# Designing a nanobody against fluoroacetyl-CoA thioesterase

Target, fluoroacetyl-CoA thioesterase: MTVTEKDTAAAWGSGLLPVYATPAMILFMEMTASKSVEPLLEEGCTTVGVAVDIKHLAATPVGMNVHCESELIKIDGKRLVFKVAVYDEAELAGEGTHERVIIRKDKFMDRVKAKAAAPR

Starting nanobody, numbered sequentially along the chain: QVQLVESGGGLVQAGGSLRLSCAASGFDDDYYSAAWFRRAPGKEREFVAYIYAFIRLTEYTDSVKGRFTISRDHAKNTVSLQMNSLRPEDTAVYYCAKRDDDYGIRYTYWGQGTRVTVSA

Every structure and binding verdict here came from prediction, not measurement.

## CDR1 and CDR3

The first candidate was D30G+S33G+Y103G, and the predicted verdict was beneficial. The starting nanobody had no reliable placement on the target, whereas this one settled with G103 grazing target D76. Neither G30 nor G33 made a lasting contact, so the glycines may have helped by removing bulk or letting the loops bend. It became the current lead.

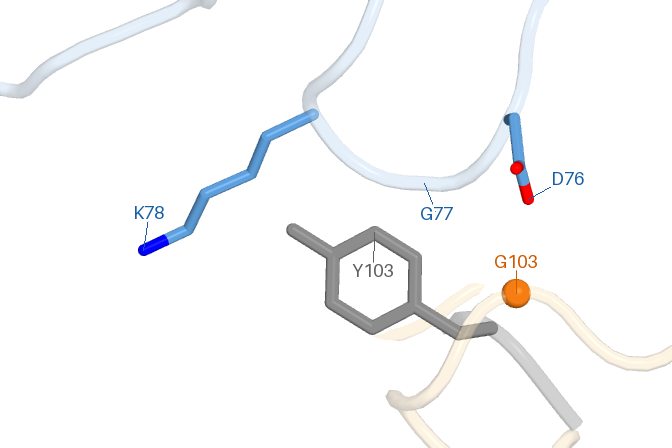
Y103G near target D76, G77 and K78, with the old side chain gray, the new one orange and target residues blue. These views use one predicted model apiece and draw its polar contacts as dashes; the text counts only contacts that most of the models share.

## CDR2 and the target's 39–42 stretch

Modelled with the target, Y52A+F54H+R56F+L57V seemed a much weaker binder than the current lead, with no dependable pose. In the lead, Y52 rested on target I75, which L57 only brushed, and F54 lay against target K78 and I102. R56 hydrogen-bonded to the backbone of target P39 and L41, something a phenylalanine side chain cannot do.

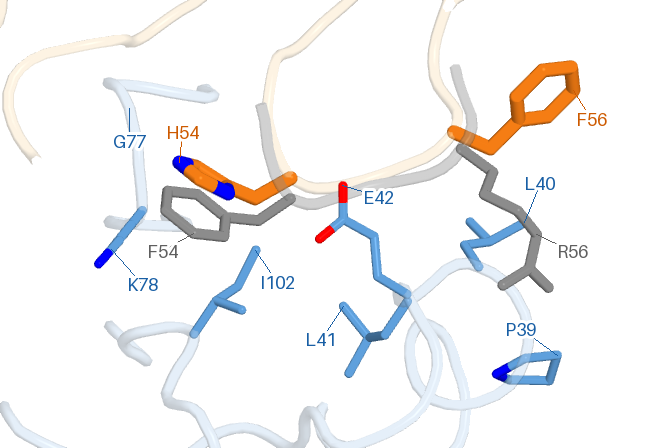
F54H+R56F with target P39 to E42, K78 and I102.

F54L+I55L+G103P weakened predicted binding and left the placement uncertain. I55 had nestled against target L40 and L41. Leucine kept positions 54 and 55 hydrophobic but altered their shapes, so fit may have mattered, although proline could also have distorted CDR3.

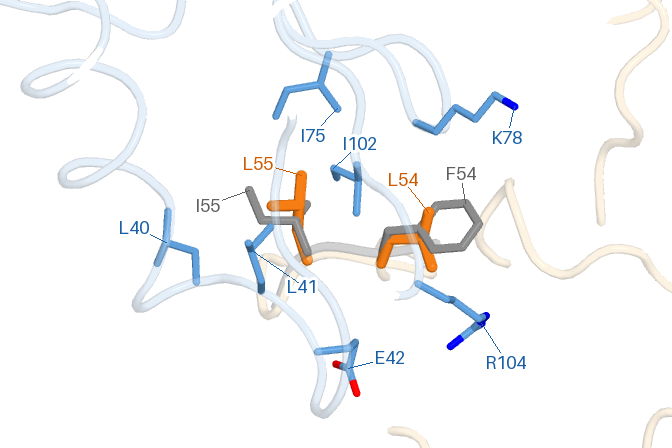
F54L+I55L with target L40, L41, K78 and I102.

The Y31W+Y52V+F54Y+R56F changes badly hurt predicted binding, and no clear pose emerged. Y31 had leaned on target R104, and tryptophan added bulk there. Meanwhile, the ring against target I75 was removed, the ring against target I102 gained a hydroxyl, and R56's side-chain hydrogen-bond donors disappeared again.

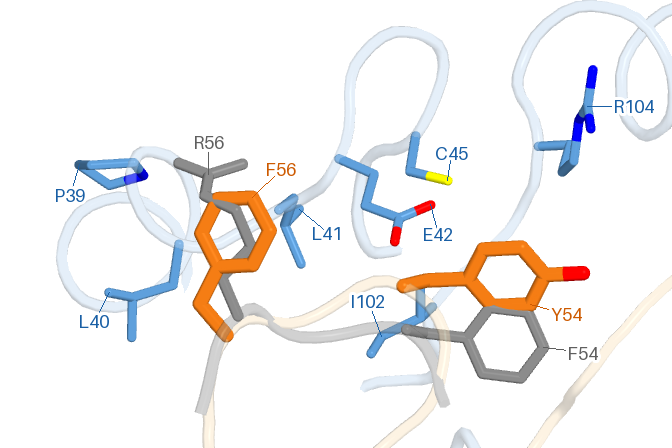
F54Y+R56F with target P39 to E42, I102 and R104.

D29N+F54R+I55V+R56K was expected to make the binder far less potent than the current lead, and it could not be placed reliably. D29 had only skimmed target R104 and K107. Arginine put a charge where F54 had met target K78 and I102, while valine and lysine plausibly offered less packing and hydrogen bonding around target L40.

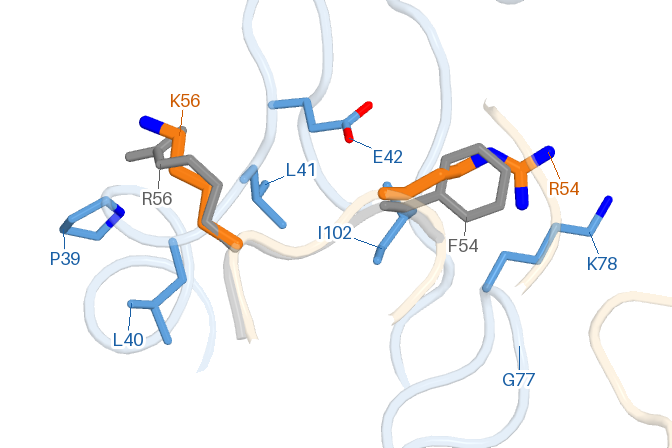
F54R+R56K with target P39 to E42, K78 and I102.

For Y52Q+F54Q+I55V+G103K, the computed verdict was strongly detrimental. The pose became uncertain even with R56 retained. Polar glutamines replaced the rings covering target I75 and I102, suggesting that R56's hydrogen bonds needed hydrophobic packing alongside them.

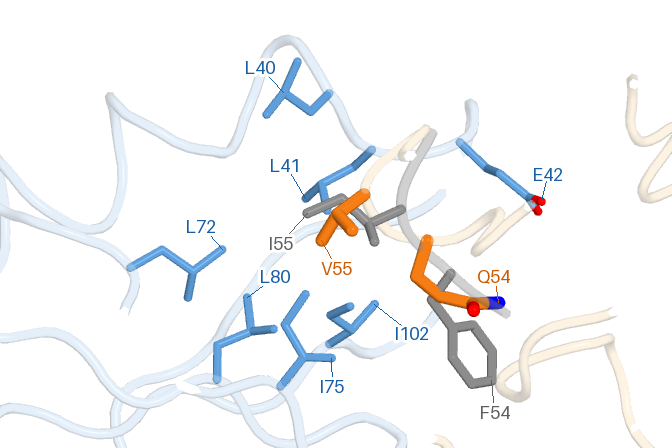
F54Q+I55V with target L40, L41, E42, I75 and I102.

## The loops flanking CDR2

In the modelled complex, Y32L+R99E+D102Y+Y107T looked a much stronger binder, and it became the current lead. Y32 had made no lasting contact, but L32 sat against target G77, where the lack of a side chain lets a partner approach the backbone.

The three changed CDR3 positions had no stable target contact before or after. Elsewhere, D29 gained a backbone hydrogen bond with target K78, and salt bridges formed from R56 to target E42 and from R106 to target D76. The loops may have seated better overall, though no single change could be credited.

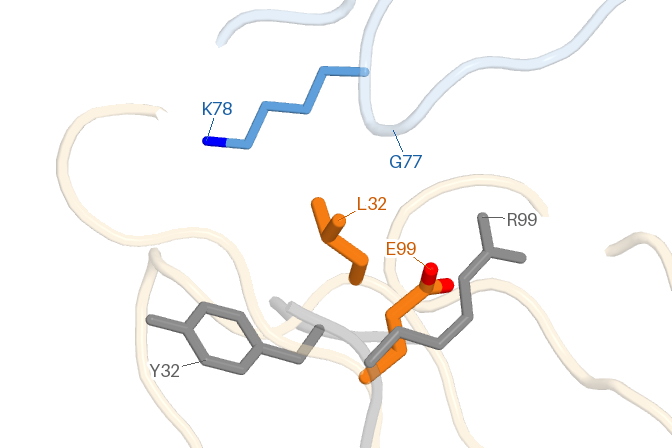
Y32L+R99E with target G77 and K78.

## CDR2 and its neighbours

Y52K+A53N+I55A+R56A greatly weakened predicted binding and gave no trustworthy pose. A53 had hardly reached target E42, so the other losses looked more important. Alanine could neither span target V37, L40 and L41 as I55 had nor supply R56's side-chain bonds, and lysine brought a charge toward hydrophobic target I75.

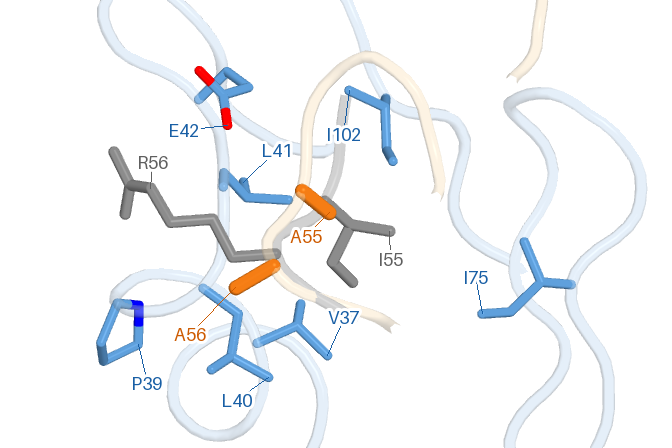
I55A+R56A overlaid on the lead's pose, with target V37 and P39 to E42.

The D29S+L32Y+I55A changes sharply hurt computed binding, leaving the placement unresolved. In the current lead, D29 formed salt bridges with target R104 and K107, which neutral serine cannot make. The candidate also gave up the leucine on target G77 and most of I55's hydrophobic surface.

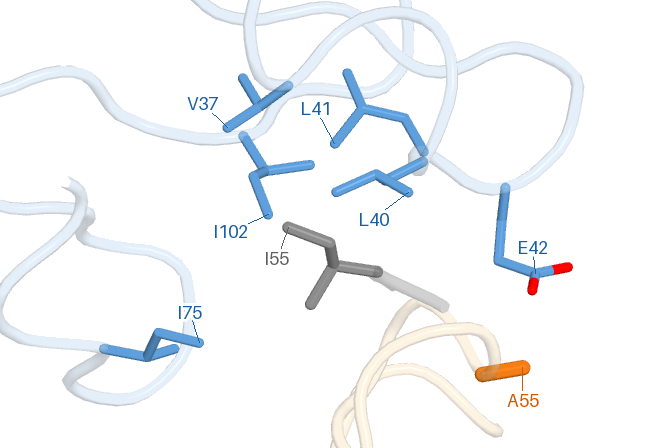
I55A overlaid on the lead's pose, with target V37, L40 and L41.

Y31F+L32E+F54Y+T107K was predicted to leave the binder much less potent, without a settled pose. Y31 and T107 had no persistent contacts, so suspicion fell on the other two changes. Glutamate put a charge where leucine had covered target G77, and tyrosine added a polar group to the ring beside target I102.

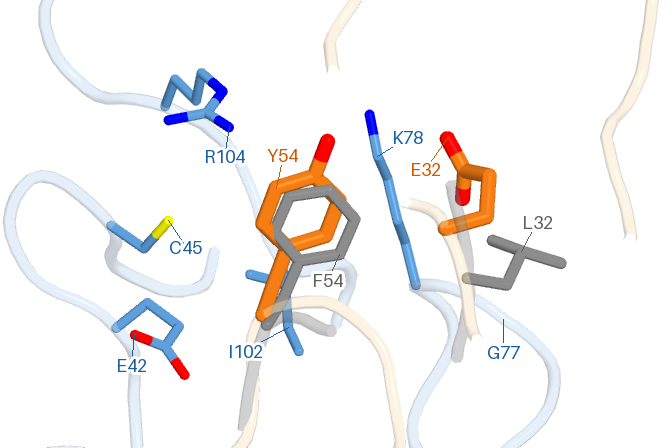
L32E+F54Y with target E42, G77, K78 and I102.

The predicted verdict on L32F+R56G+R106N was heavily detrimental, and no convincing pose remained. It removed the arginines paired with target E42 and D76 and enlarged the side chain at target G77. Glycine may also have loosened the backbone at position 56, which had hydrogen-bonded to that of target L40.

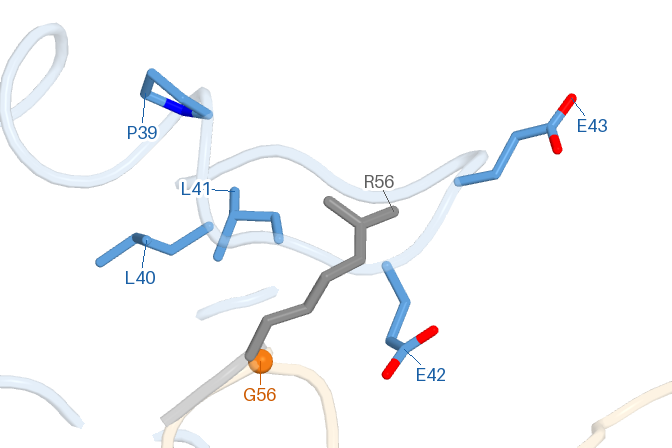
R56G with target P39 to E43.

Modelled in complex, L32F+Y52D+R56L+L57V appeared a far weaker binder with no definite placement. Aspartate was an unlikely substitute for the ring on target I75, and leucine lacked R56's polar tip. L57 by then rested on target L40, which the shorter valine might have struggled to reach.

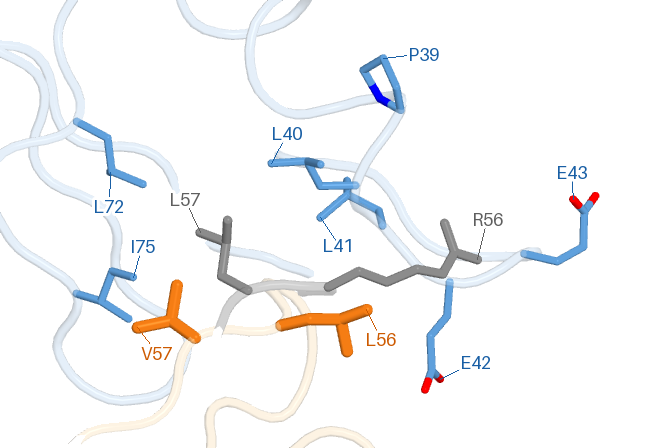
R56L+L57V with target P39 to E43, L72 and I75.

D29Y+L32E+Y52M+I55F severely weakened modelled binding, and the pose was unreliable. It removed the charge facing target R104 and K107 and introduced one beside target G77. Positions 52 and 55 stayed hydrophobic, but their new shapes may have fitted poorly around target I75 and L40.

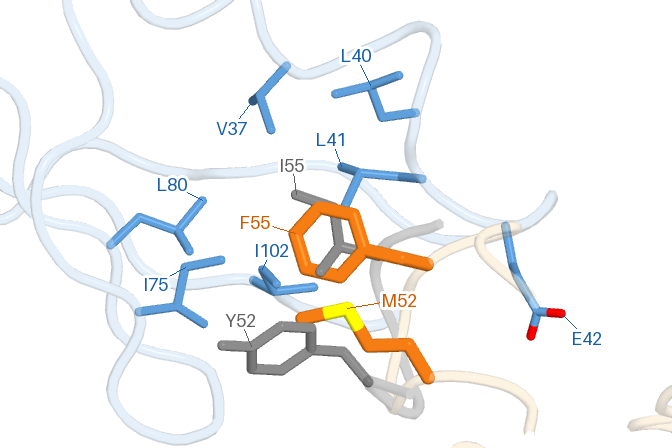
Y52M+I55F with target V37, L40, L41 and I75.

## Around the target's 75–78 stretch

The L32Y+G104L+I105D changes hurt predicted binding considerably, although a pose survived. Tyrosine lost leucine's contact with target G77, while positions 104 and 105 had no stable contact either way. Also gone were D29's hydrogen bond to target K78, R56's bridge to target E42 and L57's packing against target L40. This partly reversed the gains that came with Y32L, which supported leucine at 32, though the CDR3 changes could have contributed indirectly.

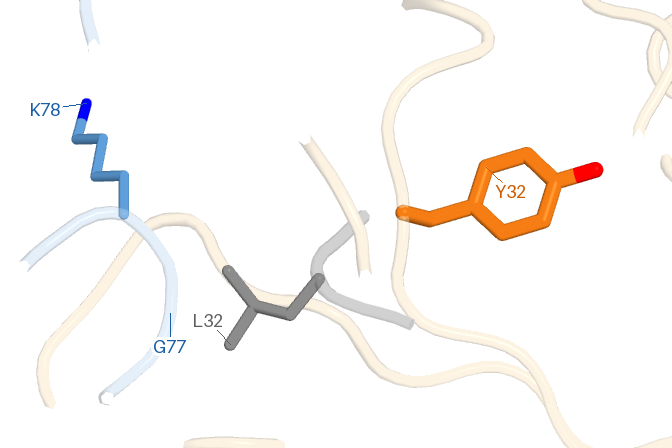
L32Y with target G77 and K78.

A34I+A53H+L57I was expected to make the binder more potent, and it became the current lead. I57 kept the contact with target L40 and added target I75, plausibly because its branching suited the space between them. H53 lightly touched target R104 as well as E42, while position 34 still made no lasting contact. R56 lost its salt bridge to target E42, so that pairing seemed dispensable.

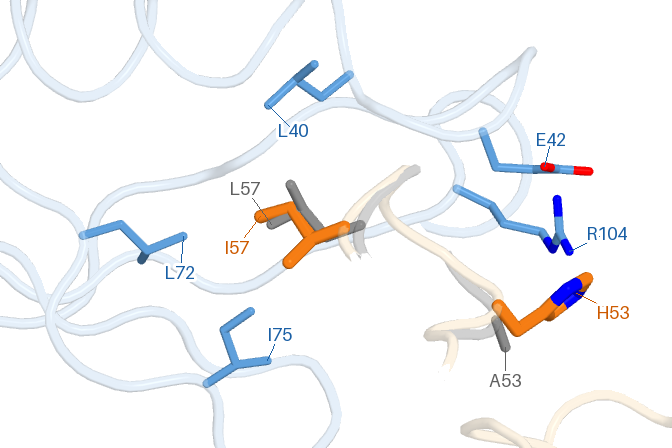
A53H+L57I with target L40, E42, I75 and R104.

## The CDR2 tip and the charged rim

For D29G+Y52F+F54V+I55R, the computed verdict was strongly detrimental, with no credible pose. Glycine removed D29's remaining salt bridge, to target K107. Phenylalanine kept a ring at 52, but valine shrank the side chain facing target K78 and I102, and arginine seemed ill suited to the hydrophobic patch of target V37, L40 and L41.

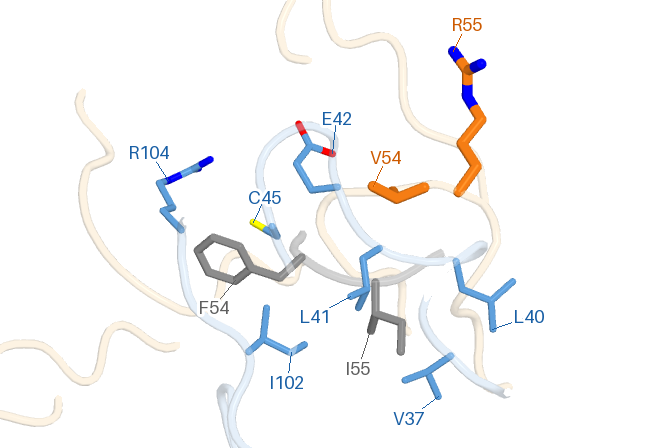
F54V+I55R overlaid on the lead's pose, with target V37, L40, L41 and I102.

The modelled F54V+R56M+R106K candidate looked a much weaker binder and could not be placed with confidence. Lysine preserved the charge facing target D76, though not arginine's geometry. The likelier costs were losing F54's ring and R56's side-chain hydrogen bonds to target P39 and L41.

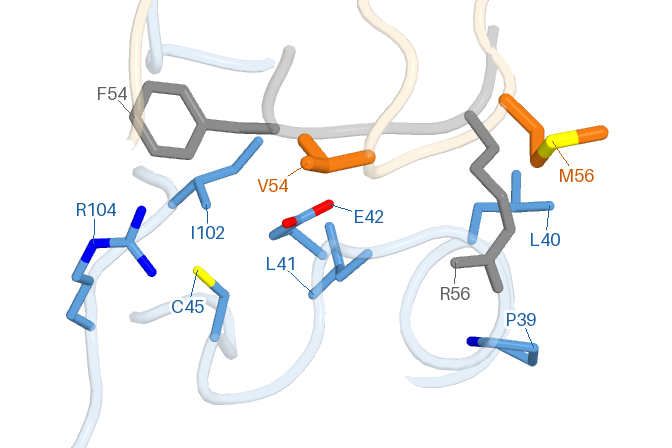
F54V+R56M overlaid on the lead's pose, with target P39 to E42 and I102.

## The whole interface

The best design carried D30G+S33G+Y103G, Y32L+R99E+D102Y+Y107T and A34I+A53H+L57I. It was predicted to bind far better than the start, with moderate confidence in the interface.

Final sequence: QVQLVESGGGLVQAGGSLRLSCAASGFDDGYLGIAWFRRAPGKEREFVAYIYHFIRITEYTDSVKGRFTISRDHAKNTVSLQMNSLRPEDTAVYYCAKEDDYGGIRTTYWGQGTRVTVSA

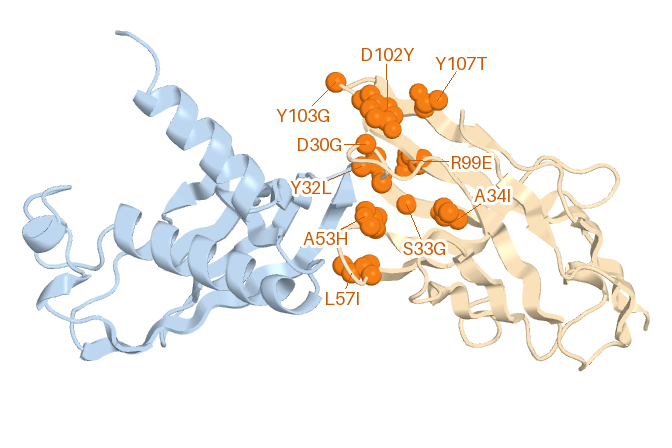
The final complex, with the target pale blue, the binder pale orange and side chains that differ from the start as orange spheres.

The predictions favored an interface carried by CDR2. That meant aromatic Y52 on target I75, aromatic F54 on target K78 and I102, branched I55 on target V37, L40 and L41, and branched I57 between target L40 and I75. R56 supplied hydrogen bonds to the backbone of target P39 and L41, while the backbones of F54 and R56 paired with those of target E42 and L40, respectively.

Around that core, the preferred model had leucine at 32 against target G77 and complementary charges: D29 with target K107, R106 with target D76, and framework R72 with target E42.

The predictions disfavored combinations that shrank the hydrophobic core, made it polar, or put an aromatic or acidic residue at 32. Every candidate that altered Y52, F54, I55 or R56 fared worse, even with conservative replacements. Because changes always came in groups, this supported keeping those four together without establishing what each contributed alone.